# An antibody Fv against a Streptomycetaceae ferredoxin

The binder covers a partly helical face of this ferredoxin, where acidic side chains lie among hydrophobic ones.

Target sequence: MRVELPLPTRIPIDGRFEIDDTCIDCKLCNDLAPDNFDADLDNDVHYVCKQPGTPDELERVLDAFESCPTESIRYSAAPSGE

Starting design: VH: QVQLQESGPGLVAPSQSLSITCTVSGFSLRDYSVNWVRQPPGKGLEWLGMILLSGYTKYNSALKSRLSISKDNSKSQVFLKMNSLHTDDTARYYCARARRPILNYWGQGTTLTVSS VL: DIVLTQSPASLSASVGETVTITCRASGNIQNILAWYQQKQGKSPQLLVYSASNLEDGVPSRFSGSGSGTQYSLKINSLQPEDFGSYYCQHYDGGSWTFGGGTKLEIK

This is the structural model for those sequences.
Amino acid sequence: MRVELPLPTRIPIDGRFEIDDTCIDCKLCNDLAPDNFDADLDNDVHYVCKQPGTPDELERVLDAFESCPTESIRYSAAPSGE
Amino acid sequence: QVQLQESGPGLVAPSQSLSITCTVSGFSLRDYSVNWVRQPPGKGLEWLGMILLSGYTKYNSALKSRLSISKDNSKSQVFLKMNSLHTDDTARYYCARARRPILNYWGQGTTLTVSS
Amino acid sequence: DIVLTQSPASLSASVGETVTITCRASGNIQNILAWYQQKQGKSPQLLVYSASNLEDGVPSRFSGSGSGTQYSLKINSLQPEDFGSYYCQHYDGGSWTFGGGTKLEIK
Repeated sequence: MRVELPLPTRIPIDGRFEIDDTCIDCKLCNDLAPDNFDADLDNDVHYVCKQPGTPDELERVLDAFESCPTESIRYSAAPSGE
Repeated sequence: QVQLQESGPGLVAPSQSLSITCTVSGFSLRDYSVNWVRQPPGKGLEWLGMILLSGYTKYNSALKSRLSISKDNSKSQVFLKMNSLHTDDTARYYCARARRPILNYWGQGTTLTVSS
Repeated sequence: DIVLTQSPASLSASVGETVTITCRASGNIQNILAWYQQKQGKSPQLLVYSASNLEDGVPSRFSGSGSGTQYSLKINSLQPEDFGSYYCQHYDGGSWTFGGGTKLEIK
């Protein structure tokens, strides 16, 4: 049960970024936000390895969000207790 | 209501520089990227470059050495500069906002003529 | 970078005819393809996104199809307002690419 949220504008963020199963492994998210995205070489996709924790990181994550050609980066409420 | 409007010099001599301004309304440049596209008379569309939320830029590789895109978030303005103009740079210049992965909001364009 | 090759470059047709325009990509673009219509003196207008999804307000006589490297725009029962130029477009996450265009003229 995942509720999408408006994109965050400040740290700390009130939700979580995740990459869904539509990712085509284009590597742009890692190029734009290397601290927050990494390659999953076993599955030929990318994933969020760290939620943005600084204003600079958030700005780069938002660049990646805006630039994703398949709109695979999602922002939603964190799972309860997780 | 999303709007984009280009303004530029109209006529420029060869070897000089182009400066075109895109003024946006109905959205924040902190939230969306803006792209530049041109179209020579009677010819197709050519993507020039874009500026991301952060100010990071990407350019058409064939034109990269001559292009510079910048913005002023507080003025809601995006700037295109192109150096060393040729007559082949004569075109209508558009700014456009992406709705990923498409350009759904376009300005009306502004015509640049490069002529002696 | 992906290159999009449109064909034909120009096409003459009569009102009521059905036409098909093609767009070939230099590599698999996974349906990340849009079609635009541009009437003379106007900005491009989106018709189809994601290869086959019609933009709201676009007449149902327009349809997009294709996959991989081969894509098409079909216009059934041409109307006078359909004459103009058509462009395919791909976005790879780093750059925007347009096809060379197809000019559709009244016969």

The heavy chain (HC) and light chain (LC) are each numbered sequentially, and residues without a chain label belong to the target. Every structure and outcome here is a computer prediction, with nothing measured in a lab. Each mutant is built from and compared with the working design, the best so far.

## The heavy-chain loops and the acidic helix

What follows from HC S33R + HC L52F + HC R100Q + LC Q30Y? HC S33 grazes E66, HC L52 packs against L32 and D63, HC R100 contacts F65 and E71 and salt-bridges E66, and LC Q30 rests on I24.

Result: The mutant ranks higher and becomes the working design. In a shifted pose, HC R33 salt-bridges D63 and E66 and hydrogen-bonds to S67, HC F52 adds L28 and S67, and LC Y30 keeps I24. These gains may outweigh the weak contact of HC Q100, but no single edit can be credited.

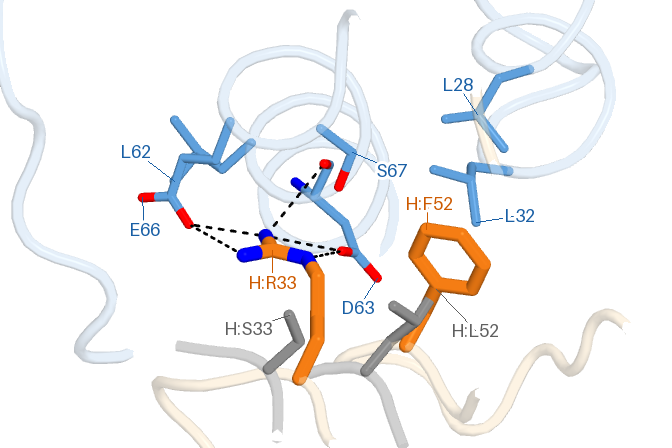
HC L52F + HC S33R near L28, L32, D63, E66 and S67, with old side chains gray, new ones orange and target residues blue. The close-ups each come from a single predicted structure, whose polar contacts are dashed; the text goes by what most predictions agree on, which may be fewer bonds.

How does HC F52E + HC Q100T + LC Y91I fare? HC F52 lies against L28, L32, D63 and S67, HC Q100 brushes E66 and S67, and LC Y91 packs on S67 and P69, bonding to the S67 backbone.

Result: It ranks far lower, with no reliable pose. A carboxylate among leucines and beside D63 is one plausible cause.

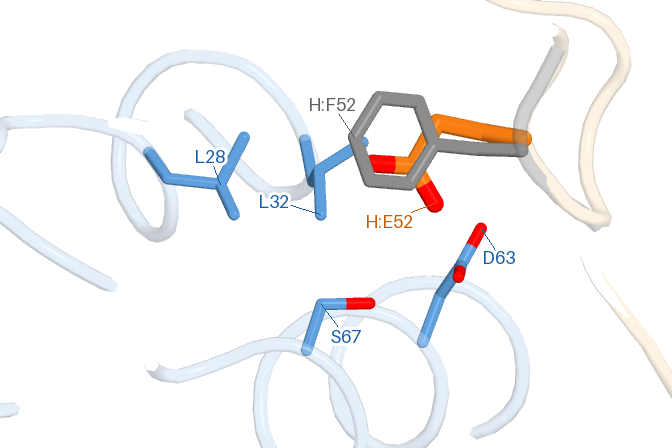
HC F52E overlaid on the earlier pose, with L28, L32, D63 and S67.

What about HC R33A + HC A98G + HC Q100R + LC Y30H? HC R33 holds D63, E66 and S67, HC A98 has no stable contact, HC Q100 skims E66 and S67, and LC Y30 touches I24.

Result: The set is computed to be unfavorable. The pose shifts, HC R100 salt-bridges E66 and LC H30 keeps I24, but HC A33 and HC G98 make no lasting contact. Losing the HC R33 network may cost more than HC R100 returns.

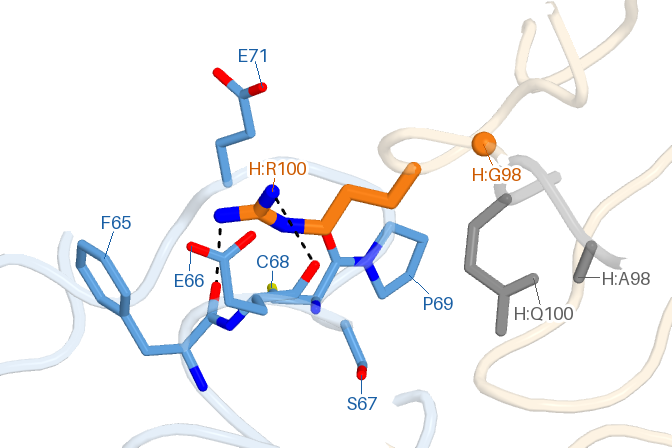
HC Q100R + HC A98G beside F65, E66, S67 and E71.

Where does HC R33H + HC S54R + HC Q100T land? It replaces the HC R33 network, HC S54, whose backbone bonds to D63, and the lightly touching HC Q100.

Result: Far lower, and the complex cannot be placed with confidence. Histidine may lack arginine's reach and charge, though any of the edits could contribute.

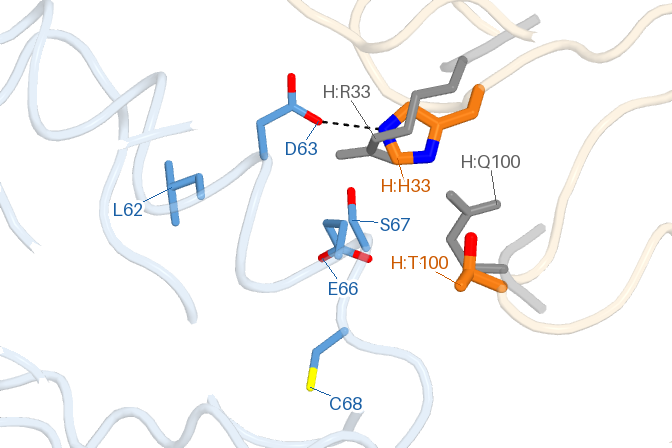
HC R33H + HC Q100T near D63, E66 and S67.

## The edge near L28 and L32

What does LC G94I do? This CDR-L3 glycine has no steady contact with the target.

Result: The mutant ranks lower. The isoleucine only grazes C26, so contacts explain little. The loop may need glycine's flexibility.

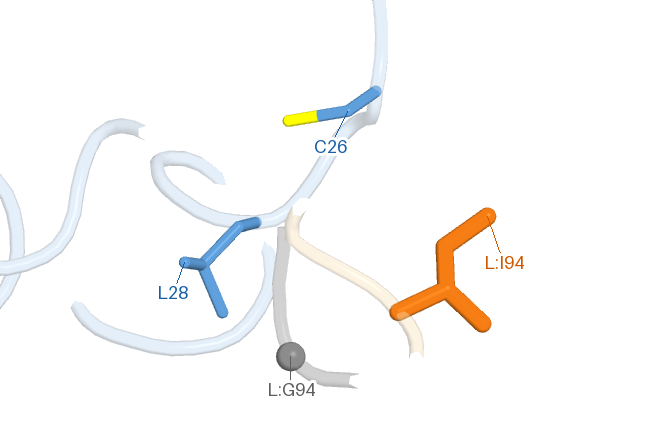
LC G94I beside C26 and L28.

How does HC Y56R compare? This CDR-H2 tyrosine packs against the target's D31 and L32.

Result: The edit is computed to be strongly unfavorable, leaving the pose uncertain. Despite the nearby acid, a flexible charged side chain seems a poor substitute for a ring against leucine.

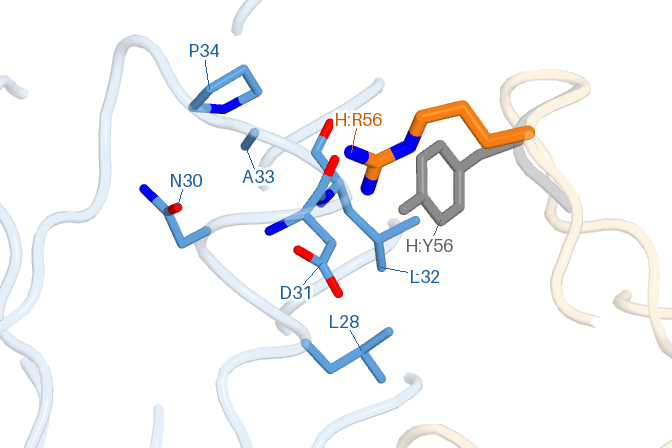
HC Y56R overlaid on the earlier pose, near the target's L28, D31 and L32.

What comes of HC D31A + HC R33Y + HC Y56T + LC G94K? HC D31 brushes L7, HC R33 bonds to D63, E66 and S67, HC Y56 covers the target's D31 and L32, and LC G94 makes no contact.

Result: This mutant ranks lower. HC Y33 hydrogen-bonds to D63 but cannot form salt bridges, HC T56 keeps only L32, and the other two edits add no contacts. HC F52 also leaves L28 and S67, so several losses probably add up.

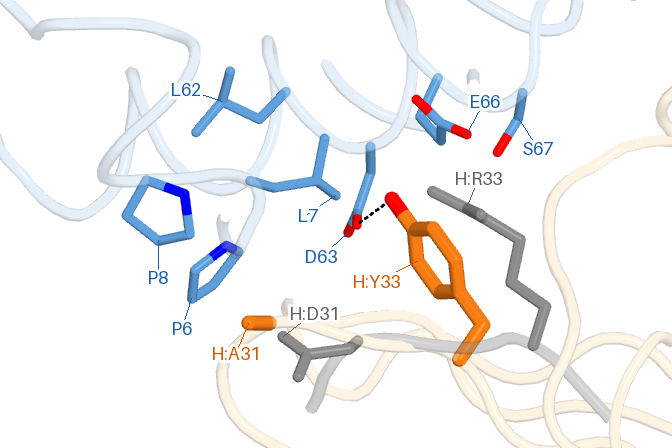
HC R33Y + HC D31A near L7, D63, E66 and S67.

## Around E66, S67 and P69

What is the effect of HC K58H + HC Q100R + LC Y91F? HC K58 salt-bridges the target's D31, HC Q100 barely reaches E66 and S67, and LC Y91 contacts S67 and P69.

Result: The combination is computed to be favorable and is carried forward. HC R100 salt-bridges E66 and E71, LC F91 packs on L28 and P69, and HC H58 grazes L28. The shifted pose brings HC D31 onto L7, P8 and T9, while HC R33 leaves D63. Having arginines at both HC 33 and HC 100 may suit this acidic surface, though the edits are not separated.

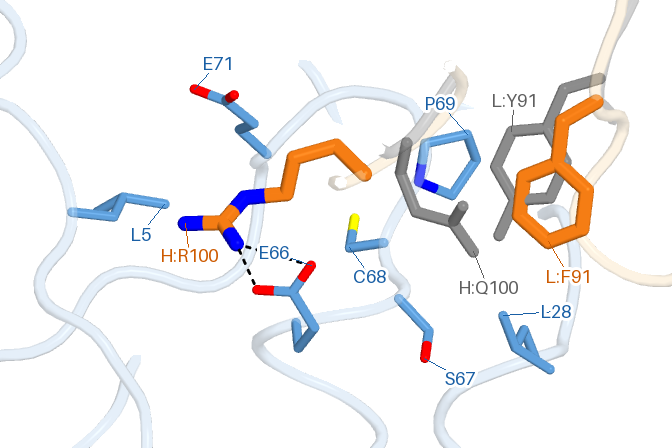
HC Q100R + LC Y91F with L5, L28, E66, P69 and E71.

How does HC L53Q + HC S54K + HC P101I rank? HC L53 packs on P8, D63 and E66, HC S54 touches E59, both hydrogen-bond to D63, and HC P101 rests on P69.

Result: Far lower, without a trustworthy pose. Longer polar side chains may spoil the close fit of CDR-H2 against the helix.

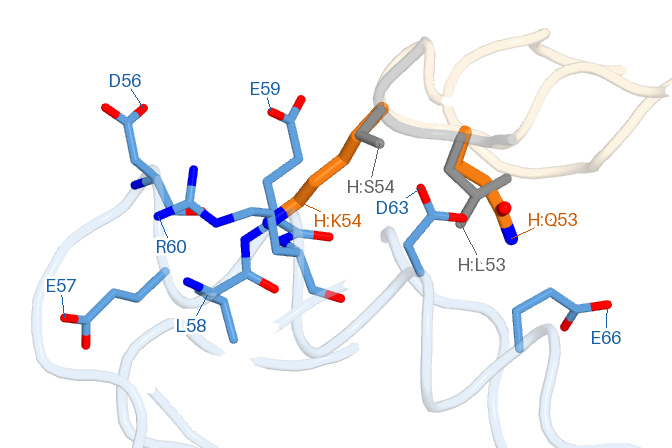
HC L53Q + HC S54K overlaid on the earlier pose, near E59, D63 and E66.

What happens with HC R33A alone? The arginine now salt-bridges E66 and hydrogen-bonds to S67 and the E66 backbone.

Result: The ranking falls steeply. Alanine makes no steady contact, and neighboring residues lose L5, P8 and L28. Although HC R100 gains contacts, it apparently cannot replace the polar bonds of HC R33.

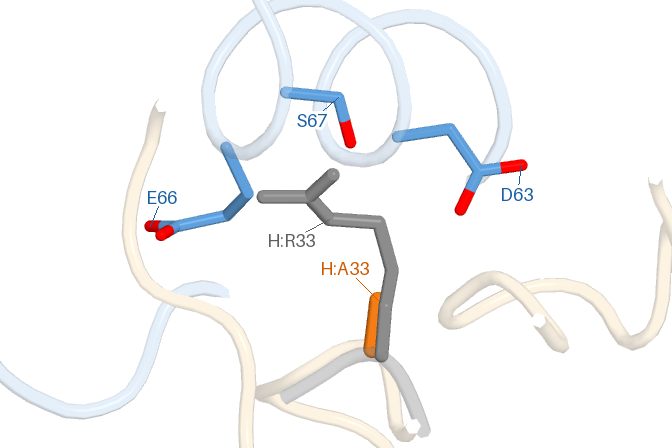
HC R33A facing D63, E66 and S67.

What does HC P101S change? This CDR-H3 proline packs against P69.

Result: The ranking is about level, and the working design stays. Serine bonds to the P69 backbone, and HC R99 gains a salt bridge to E66 as HC R100 loses its bridge to E71. The exchanges seem to cancel.

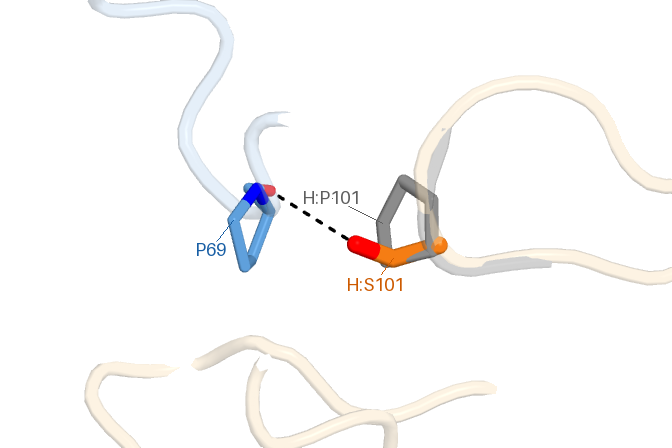
HC P101S beside P69.

What follows from LC F91E? The phenylalanine lies against L28 and P69.

Result: The mutant ranks higher and is the new working design. The glutamate only brushes L28 and S67. HC L53 gains L62 and HC R100 bonds to the F65 backbone, but HC R33 loses its bonds to E66 and HC F52 leaves L28. The contacts do not clearly explain the gain.

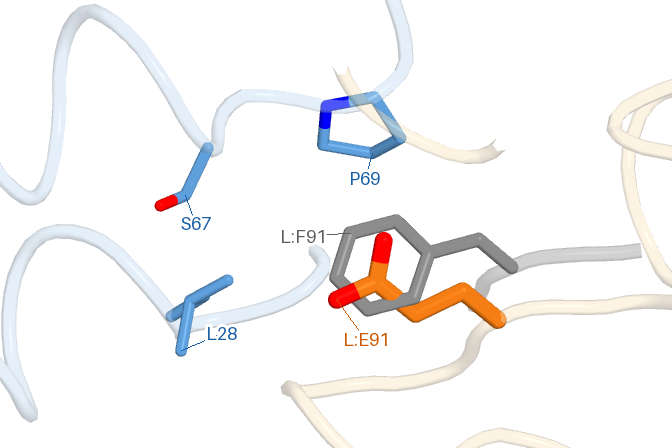
LC F91E near L28, S67 and P69.

## From L7–T9 across the helix to I24

How does HC D31E + HC R33N + LC Y30G + LC G93N fare? HC D31 packs on L7, P8 and T9 and hydrogen-bonds to T9, HC R33 bonds to S67, LC Y30 covers I24, and LC G93 grazes L28.

Result: It is computed to be highly unfavorable, and no dependable pose emerges. Disturbing several separate contact sites at once may be too much.

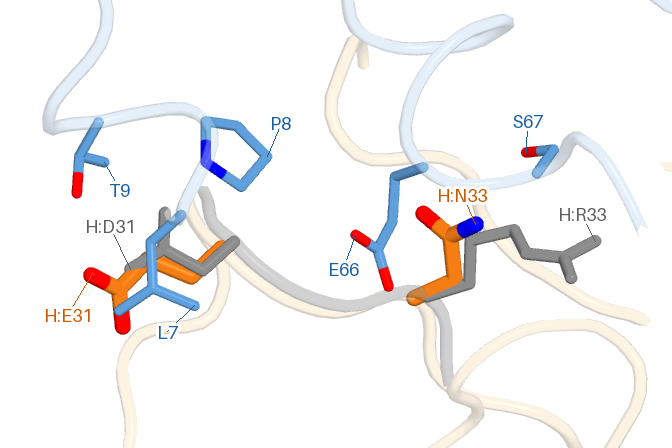
HC D31E + HC R33N overlaid on the earlier pose, with L7, P8, T9, E66 and S67.

What about HC R33I? The arginine packs against S67 and hydrogen-bonds to it.

Result: This ranks far lower. Isoleucine packs on E66 and S67 without a hydrogen bond, and HC R100 loses its E71 salt bridge. Filling the space seems insufficient where a long, positive hydrogen-bond donor has been.

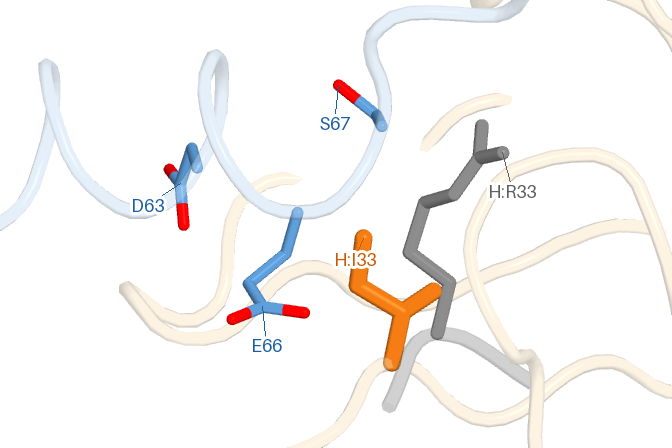
HC R33I near D63, E66 and S67.

How does HC F52S compare? The ring sits against L32 and D63.

Result: The edit is computed to be unfavorable. Serine hydrogen-bonds to D63 but gives up L32, and contacts with L62 and E71 are lost elsewhere. The new bond probably does not repay the hydrophobic packing.

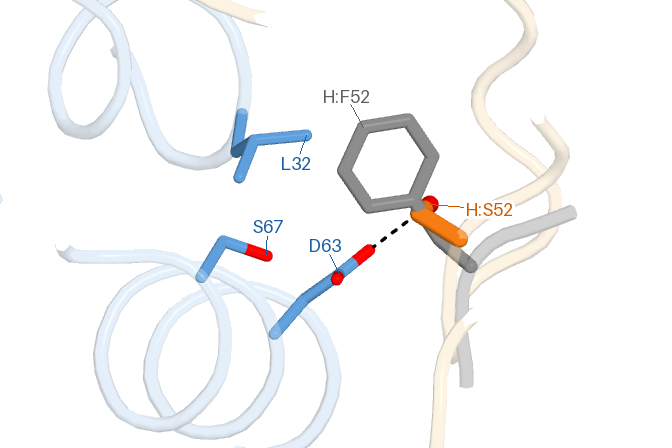
HC F52S beside L32, D63 and S67.

What does HC D31E do alone? The aspartate fits against L7, P8 and T9, bonding to both the side chain and backbone of T9.

Result: The mutant ranks lower. Glutamate keeps T9 but loses L7, P8 and the backbone bond. With charge unchanged, the extra length is the likely problem.

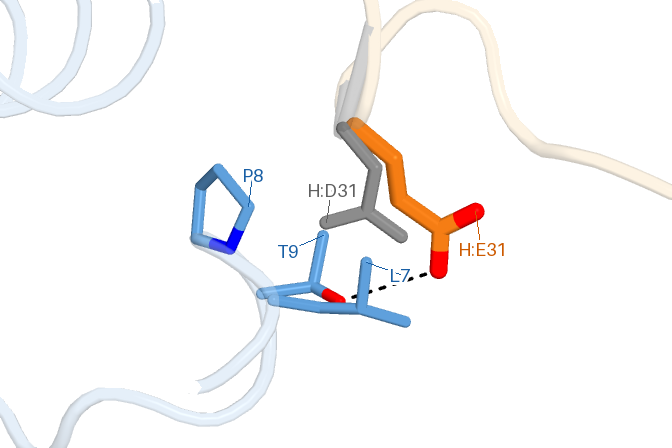
HC D31E next to L7, P8 and T9.

Where does HC L53P + HC R99I + LC Y30L + LC I32F land? HC L53 packs on P8, L62, D63 and E66, with a backbone bond to D63. HC R99 skims E66, LC Y30 touches I24, and LC I32 covers P69 and T70.

Result: It ranks far lower, with its placement unresolved. Proline lacks a backbone NH and could break the bond to D63, but the other edits may share the blame.

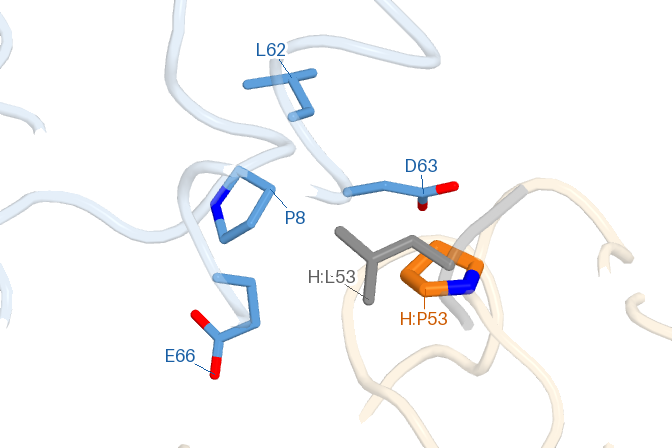
HC L53P overlaid on the earlier pose, with P8, L62, D63 and E66.

## What this target wants

The best design carries HC S33R + HC L52F + HC K58H + LC Q30Y + LC Y91E, with HC R100 restored. It ranks far higher than the start, and its predicted interface is confident.

Final design: VH: QVQLQESGPGLVAPSQSLSITCTVSGFSLRDYRVNWVRQPPGKGLEWLGMIFLSGYTHYNSALKSRLSISKDNSKSQVFLKMNSLHTDDTARYYCARARRPILNYWGQGTTLTVSS VL: DIVLTQSPASLSASVGETVTITCRASGNIYNILAWYQQKQGKSPQLLVYSASNLEDGVPSRFSGSGSGTQYSLKINSLQPEDFGSYYCQHEDGGSWTFGGGTKLEIK

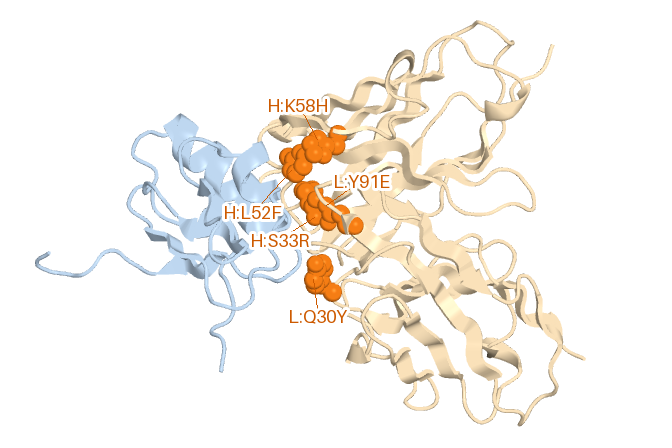
The whole final complex, with the target pale blue, the binder pale orange and side chains that differ from the start as orange spheres.

The predictions favor arginine at HC 33, bonding to S67, and a short aspartate at HC 31 against L7, P8 and T9. They favor aromatic rings at HC 52 and HC 56 over L32. Single edits support all four choices.

The best design also uses HC R100 to bridge E66 and E71, HC L53 and HC S54 to hold D63, LC Y30 on I24, and LC I32 on P69 and T70, though none is tested alone. HC 101 accepts proline or serine, and LC 91 ranks higher with glutamate than phenylalanine for unclear reasons.

The predictions argue against alanine or isoleucine at HC 33, a longer acid at HC 31, serine at HC 52 and isoleucine at LC 94. They also discourage adding positive charge simply because an acid is near, as with arginine at HC 56.